Scientist: The target is a Bacillota oxidoreductase with an NAD-binding Rossmann fold, possibly just one domain of it: MERKIRWGLLGSGSIVDRWICGAKQLNDVEIVAVSSRTIESAQKMAQKHDIPLALEYEALLKRTDIDVVYIPVPHPAHKKMAIMAMEHGKSVLVEKPACVNEGELIEVLECAQNNNVFFMYKIFSDDEQDKVIIK

The starting design is a 68-residue minibinder: MTKEKVKEIADKIAEELKENMGFDIEYEDDTIRIFDKNGKKIGEVSDSDADLLILKLIILLINILKRQ

Computed backbone of the complex, before any changes:
């Protein structure tokens, strides 16, 4: 029996609702905690989806029982959140990064390498090729 | 999203995985399967909703990478 991969969610908008619905259909995913701009929003999301913990951002990142974090938040906080998460030993999935330029991407990928974690982001847009970066 | 778009995305992911890890991806009948460099199936996701299929694929990939 394979170990479940343990996820923390750094947001509470509708895109997170859809992410959770997909993730719950998978057998090897555990959603441990959710954080949001306010603890009230995190608590509502946690209650809605039966997530055990609603935590502030830093408290979520300090947990030792979370392997990967999902960051749906667009620029400007997106890069800083990803770097802080990776510095706490978390691998990162970033949703639809509106502000990724080449320099910012290089900085994030170096952070992932330096912390021995991976970073993935996806761009799914109607007007260009979709991209998935796995490093 | 259309099934043609799903195939385009899956093909691009397959290229990345092949180059970086030697993995292969097969897409058939609303199902995507991932095979390691030795040909062993290491993951599988299915959904008739194209957006959910790709979402599941991304999560599956991350789970596989964390186990490496």
């Amino acid at each position: 029996m394979e170990r479940k991969i343990r996820w923390g969610l750094l947001g509470s908008g509708s895109i997170v609702d859809r992410w959770i619905c997909g993730a719950k259909q998978l057998n090897d995913v555990e959603i441990v905690a959710v954080s949001s701009r306010t603890i009230e929003s995190a608590q509502k999301m946690a209650q809605k989806h039966d997530i055990p913990l609603a935590l502030e951002y830093e408290a979520l990142l300090k947990r030792t029982d979370i392997d990967v974090v999902y960051i749906p938040v667009p620029h400007p906080a997106h890069k800083k959140m990803a770097i802080m998460a990776m510095e706490h030993g978390k691998s990162v999935l970033v949703e639809k990064p509106a502000c990724v330029n080449e320099g910012e991407l290089i900085e994030v990928l170096e952070c992932a390498q330096n912390n021995n974690v991976f970073f993935m982001y996806k761009i799914f847009s109607d007007d260009e090729q979709d991209k998935v970066i796995i490093k | 999203m259309t099934k043609e778009k799903v195939k385009e995305i899956a093909d691009k992911i397959a290229e990345e995985l092949k180059e970086n890890m030697g993995f292969d991806i097969e897409y058939e009948d609303d199902t995507i399967r991932i095979f390691d460099k030795n040909g062993k199936k290491i993951g599988e996701v299915s959904d008739s909703d194209a957006d959910l299929l790709i979402l599941k694929l991304i999560i599956l990939l991350i789970n596989i990478l964390k186990r490496q």

How does it sit?

Colleague: All structures and outcomes here are predictions, with no binding measurements behind them. The binder's second helix lays Leu55, Ile58, Ile59 and Ile62 across a hydrophobic target surface that includes Trp7, Trp19, Leu93 and Met120. At either end, binder Asp49 pairs with target Arg18, and binder Arg67 with target Glu2 and Asp28. The first helix meets target Phe124, Asp130 and Val132.

Scientist: With that as the current lead, what does K12M in the first helix do?

Colleague: The modelled interface is essentially unchanged. Binder Lys12 only grazes target Gln129 and Asp130. Methionine rests against Asp130, but a charged partner probably offers it little, and the mutation is not kept.

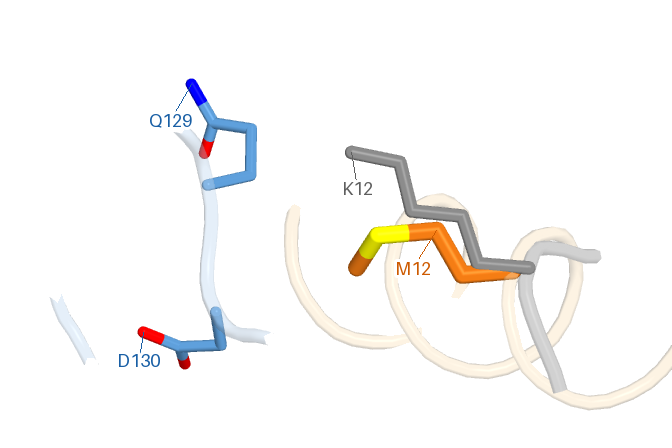
K12M beside target Gln129 and Asp130, with the old side chain gray, the new one orange and target residues blue. Each close-up shows one of several predicted models, with close polar atoms joined by dashes; the text goes by what most predictions agree on, which may be fewer bonds.

Scientist: What about D49W in the loop, with K56Q in the second helix?

Colleague: The modelled interface deteriorates sharply. In the lead, Asp49 forms a salt bridge with target Arg18, while Lys56 hydrogen-bonds to target Gln25 and lies against Leu26. The variant cannot be placed reliably, so disruption of these polar links is only a possible cause, and neither mutation can be singled out.

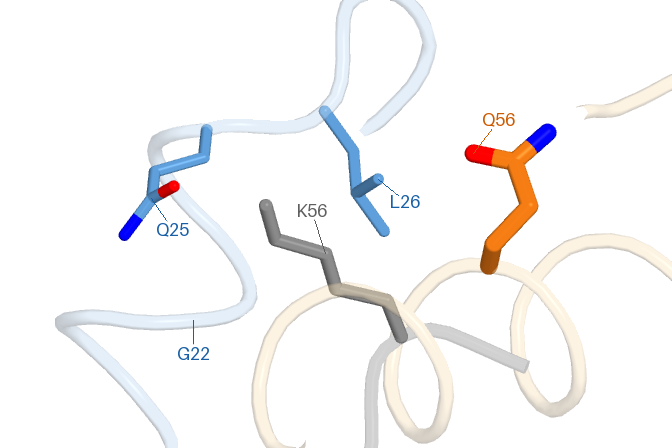
K56Q, laid onto the earlier design's pose, near target Gly22, Gln25 and Leu26.

Scientist: And K12L, back in the first helix?

Colleague: It leaves the modelled interface much as it was. Like methionine, leucine leans on target Asp130, and elsewhere binder Asp51 reaches target Arg18. Neither hydrophobic replacement shows an advantage over lysine.

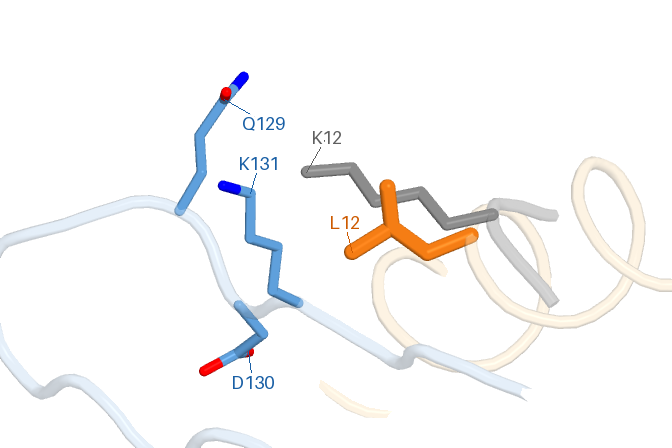
K12L with target Gln129, Asp130 and Lys131.

Scientist: How do N63Y and K66R fare, late in the second helix?

Colleague: With this pair the modelled interface deteriorates. Tyr63 still touches target Ile5 and Asp28 but lacks asparagine's hydrogen bonds to Trp7 and Asp28. Arg66 gains a salt bridge to target Asp67, yet sits near positively charged Arg3 and gives up lysine's contacts with Ile5, Val68, Ser91 and Phe118. Binder Asp49 also loses its salt bridge. Either mutation could be responsible.

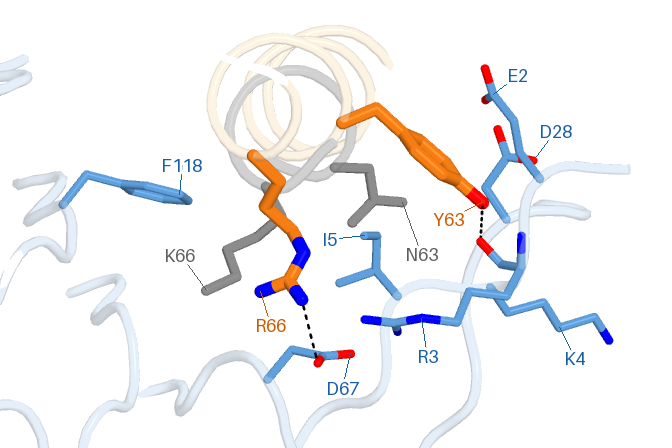
N63Y and K66R among target Arg3, Ile5, Asp28, Asp67 and Phe118.

Scientist: What happens with I13F in the first helix?

Colleague: The modelled interface holds level. The ring meets target Val132 just as isoleucine does, while binder Ile58 loses touch with target Met120. The extra bulk finds no new partner.

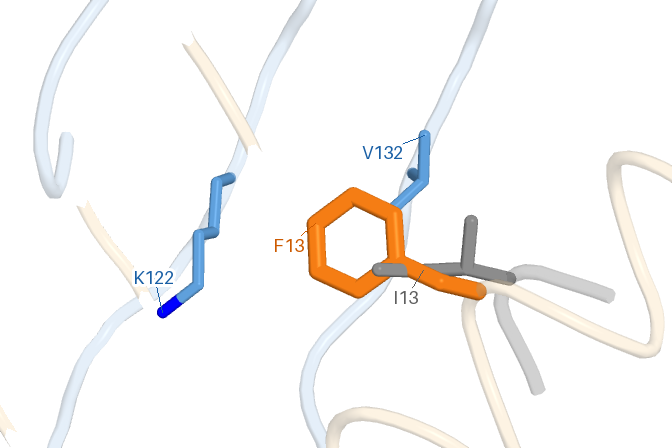
I13F near target Lys122 and Val132.

Scientist: And L61D with I62A, in the second helix?

Colleague: Here the modelled interface deteriorates severely, and no dependable pose emerges. Leu61 only brushes target Met120, but Ile62 sits among target Trp7, Val68, Leu93, Phe118 and Met120. Alanine would probably leave a cavity there, and aspartate would bring a charge alongside, though their effects cannot be separated.

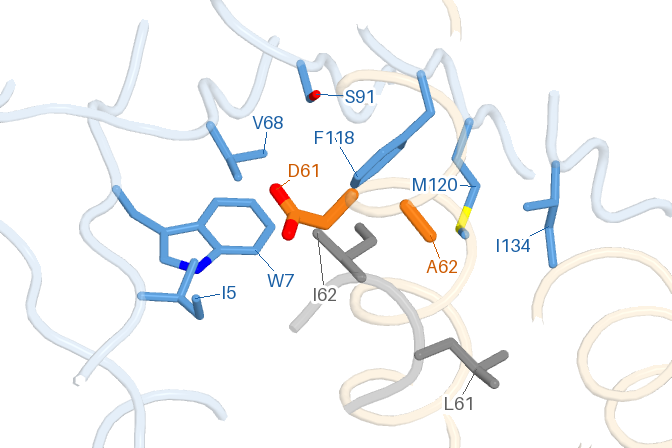
L61D and I62A, laid onto the earlier design's pose, with target Trp7, Val68, Phe118 and Met120.

Scientist: What does E16F do in the first helix?

Colleague: There is no real change in the modelled interface. Glutamate skims target Val132 and Ile134, whereas phenylalanine settles on Ile134. Target Met120 trades binder Ile58 for Leu61, so the packing seems merely rearranged.

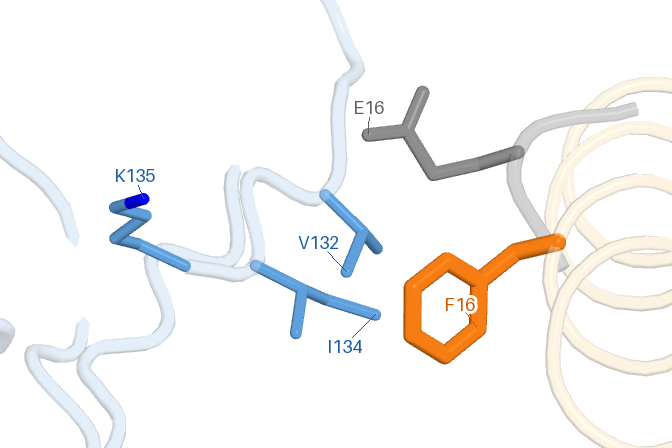
E16F beside target Val132, Ile134 and Lys135.

Scientist: What about K66V, near the end of the second helix?

Colleague: The modelled interface improves, and this design becomes the current lead. Lysine touches target Ile5, Asp67, Val68 and Phe118 and hydrogen-bonds to Ser91. Valine keeps only Ile5 and Val68, and binder Ile62 loses target Phe118. Since contacts shrink, the gain may come from no longer holding a charged, flexible side chain against a largely hydrophobic patch.

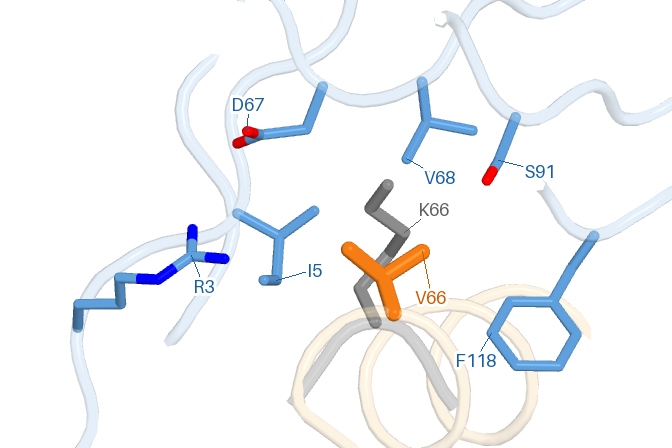
K66V among target Ile5, Asp67, Val68, Ser91 and Phe118.

Scientist: With Val66 carried forward, how does E16I fare?

Colleague: The modelled interface stays about the same. Isoleucine rests on target Val132, replacing glutamate's faint contacts along that strand. Binder Ile58 gains target Lys122, while binder Asn63 loses its packing against target Asp28. As with phenylalanine, a hydrophobic residue here brings no net benefit.

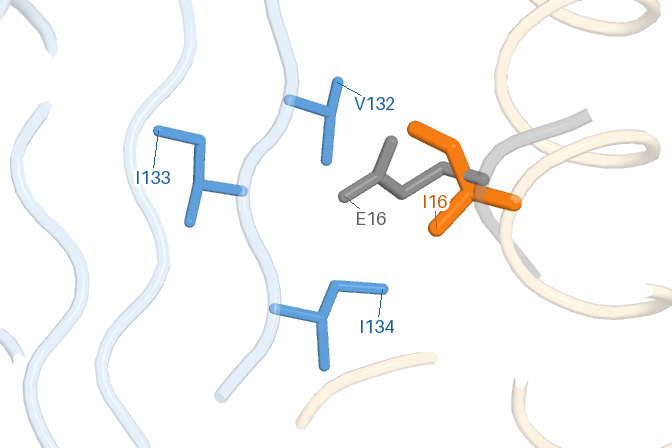
E16I along target Val132, Ile133 and Ile134.

Scientist: And R67K, at the tip of the second helix?

Colleague: Although the charge is preserved, the modelled interface deteriorates. Lysine retains the salt bridges to target Glu2 and Asp28, but not arginine's packing against Glu2 or its hydrogen bond to the Arg3 backbone. Binder Val66 also slips off target Val68. Arginine's broad, hydrogen-bonding head group appears to matter beyond its charge.

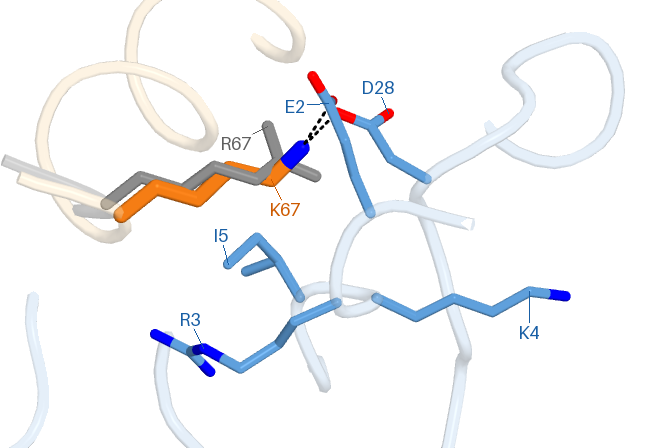
R67K with target Glu2, Arg3, Ile5 and Asp28.

Scientist: What about K5R in the first helix, together with R67N?

Colleague: The modelled interface deteriorates again. Arg5 keeps the salt bridge to target Asp130 and adds a hydrogen bond to the Ser125 backbone. Asn67, however, hardly reaches the target, losing arginine's salt bridges and backbone bond, and binder Asn63 loses its bond to target Trp7. Given R67K, position 67 is the likelier cause, though this design does not isolate it.

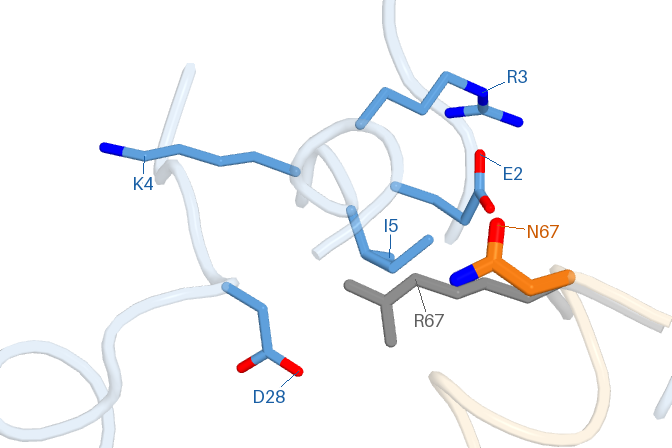
R67N with target Glu2, Arg3, Ile5 and Asp28.

Scientist: What does I62M do in the second helix?

Colleague: It improves the modelled interface, so Met62 joins Val66 in the current lead. Methionine touches the same target residues as isoleucine, namely Trp7, Val68, Leu93 and Met120, and binder Ile58 gains target Lys122. The contacts explain little, but a longer, unbranched side chain may fit this pocket more comfortably.

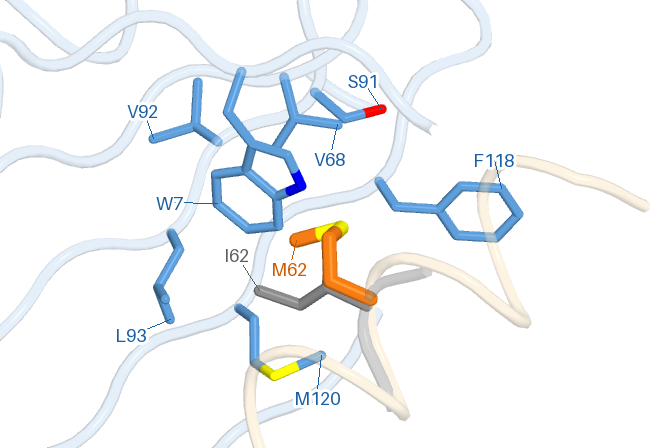
I62M among target Trp7, Val68, Leu93 and Met120.

Scientist: And M21F in the first helix, with L55T in the second?

Colleague: The modelled interface improves, and both enter the current lead. Met21 has no stable partner, whereas Phe21 lies against target Phe118, Ile134 and Lys135. Nearby, binder Glu16 picks up target Ile133, and binder Asn20 hydrogen-bonds to target Lys135. Thr55 keeps target Trp19 but drops leucine's contacts with Arg18 and Gly22. The ring plausibly secures the first helix, but neither mutation appears alone.

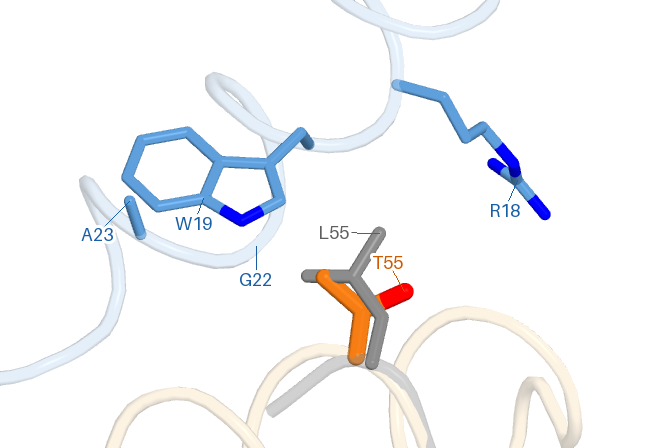
L55T beside target Arg18, Trp19, Gly22 and Ala23.

Scientist: From there, what about L61V in the second helix?

Colleague: The modelled interface neither gains nor loses much. Leucine is on the fringe of target Met120 and Ile134, and valine closes on Ile134. Meanwhile binder Met62 loses target Ser91 and Val92, perhaps offsetting that. Leu61 stays.

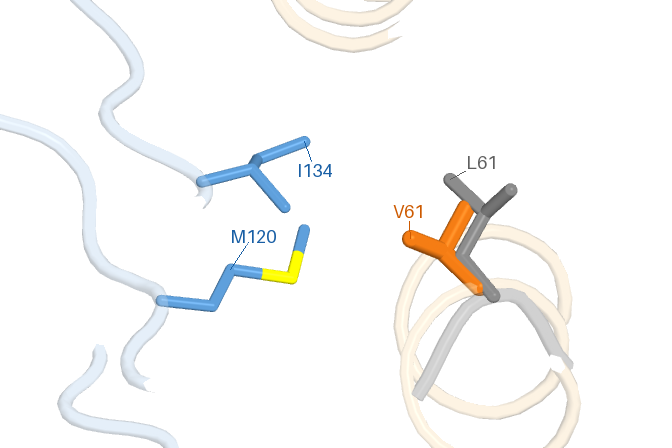
L61V near target Met120 and Ile134.

Scientist: How does I58E fare, a turn earlier?

Colleague: Overall, the modelled interface is steady. Isoleucine contacts target Leu93 and Lys122. Glutamate lies against Leu93 and Met120 and forms a salt bridge with Lys122, but also approaches the target's negatively charged Glu95. Attraction and repulsion may cancel, and the lead keeps Ile58.

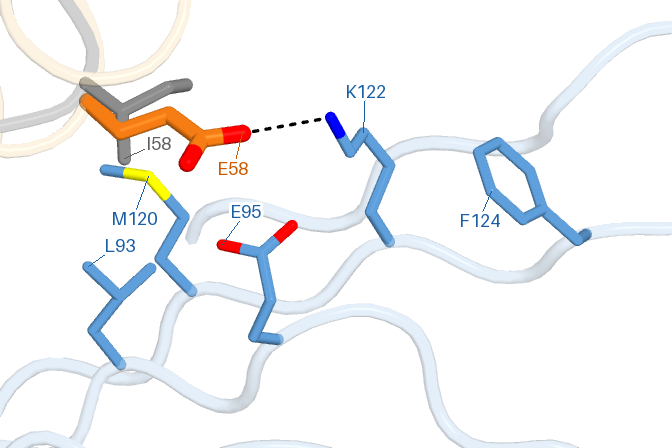
I58E among target Leu93, Glu95, Met120 and Lys122.

Scientist: And N63L, further along that helix?

Colleague: That makes the modelled interface deteriorate. Leucine touches target Ile5 and Val29 but cannot reproduce asparagine's hydrogen bonds to Trp7 and Asp28. The Tyr63 design loses those bonds too, which suggests this site needs a compact polar side chain.

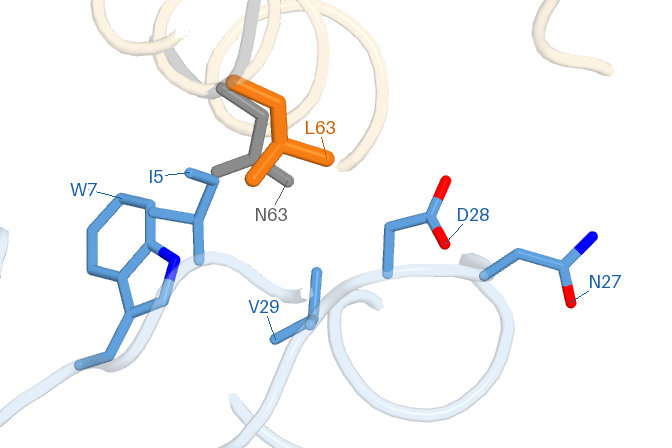
N63L with target Ile5, Trp7, Asp28 and Val29.

Scientist: What about E8K in the first helix, with A50P at the start of the second?

Colleague: The modelled interface shows little difference. Lys8 removes a negative charge near target Asp130 but forms no lasting contact, and position 50 stays clear of the target as either alanine or proline. The repulsion seems to cost little, and neither mutation is kept.

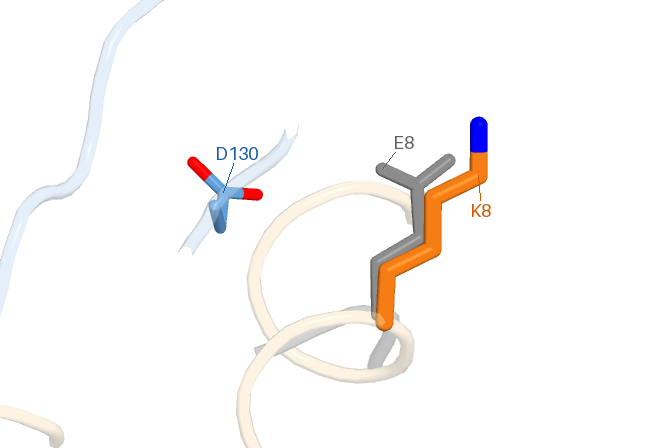
E8K near target Asp130.

Scientist: What does L52M do, early in the second helix?

Colleague: The modelled interface remains comparable, so Leu52 stays. Both side chains lean on target Arg18, with methionine exchanging Cys21 for Gly22, while binder Glu16 loses target Ile133. Either residue appears to serve.

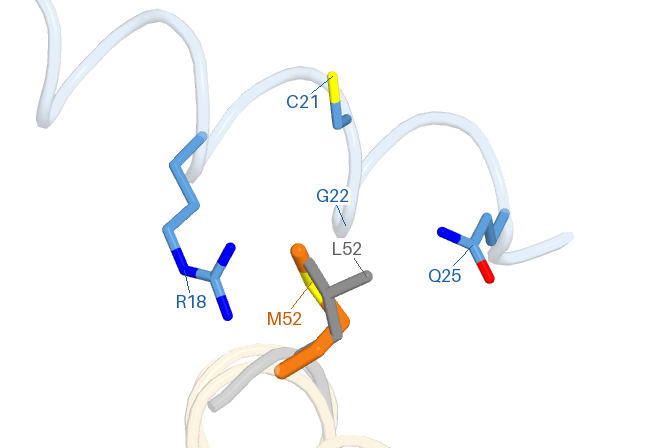
L52M beside target Arg18, Cys21, Gly22 and Gln25.

Scientist: And F21M with V66K, restoring the starting residues at those positions?

Colleague: The modelled interface deteriorates greatly. Met21 loses the ring's hold on target Phe118, Ile134 and Lys135, and binder Glu16 and Asn20 lose contacts with target Ile134. Lys66 reaches target Val68, Ser91 and Phe118 as well as valine's partner Ile5, but K66V has already shown that this wider reach is no advantage. The result fits a role for both Phe21 and Val66 without revealing their shares.

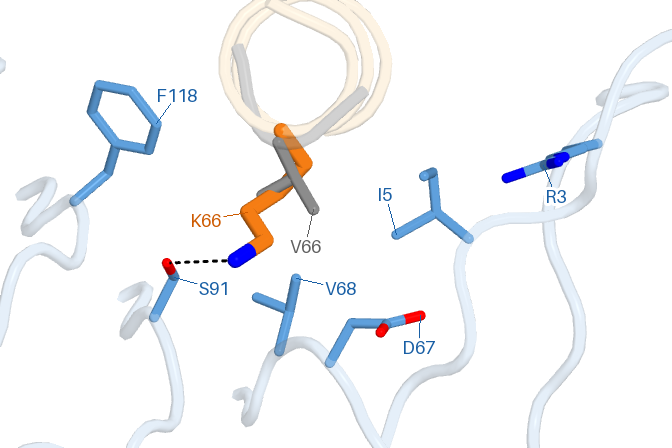
V66K among target Ile5, Val68, Ser91 and Phe118.

Scientist: Which design is best overall?

Colleague: The one carrying M21F, L55T, I62M and K66V. Its modelled interface improves greatly on the start and is predicted with confidence. Its sequence is: MTKEKVKEIADKIAEELKENFGFDIEYEDDTIRIFDKNGKKIGEVSDSDADLLITKLIILLMNILVRQ

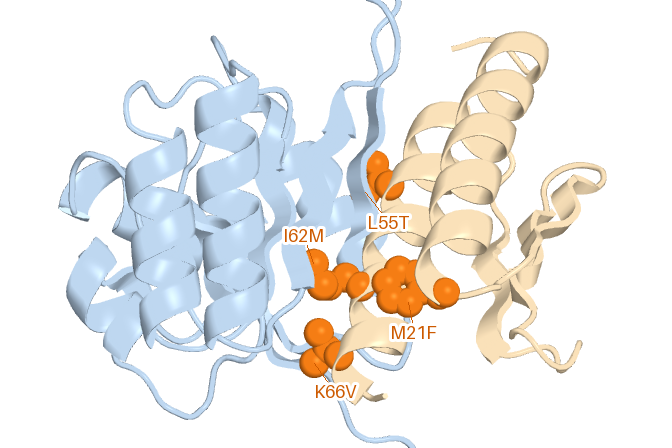
The whole final complex, with the target pale blue, the binder pale orange and side chains that differ from the start as orange spheres.

Scientist: So what does this target want from a binder?

Colleague: The predictions favor a hydrophobic center bordered by specific polar contacts. Methionine at binder position 62 suits the pocket of target Trp7, Val68, Leu93 and Met120, with binder Ile59 covering target Trp19 nearby. Position 66 favors small, nonpolar valine over lysine. An aromatic ring at 21, seen only alongside Thr55, appears to tie the first helix to target Phe118 and Ile134.

Around that center, the predictions favor keeping binder Asn63 for its hydrogen bonds to target Trp7 and Asp28, and binder Arg67 for target Glu2, Asp28 and the Arg3 backbone. They argue against replacing binder Asp49 and Lys56 together, or shrinking position 62 while putting a charge at 61. Extra hydrophobic surface at 12, 13 or 16 earns little, and trading the hydrogen bonds at 63 or 67 for packing or charge alone is expected to weaken binding.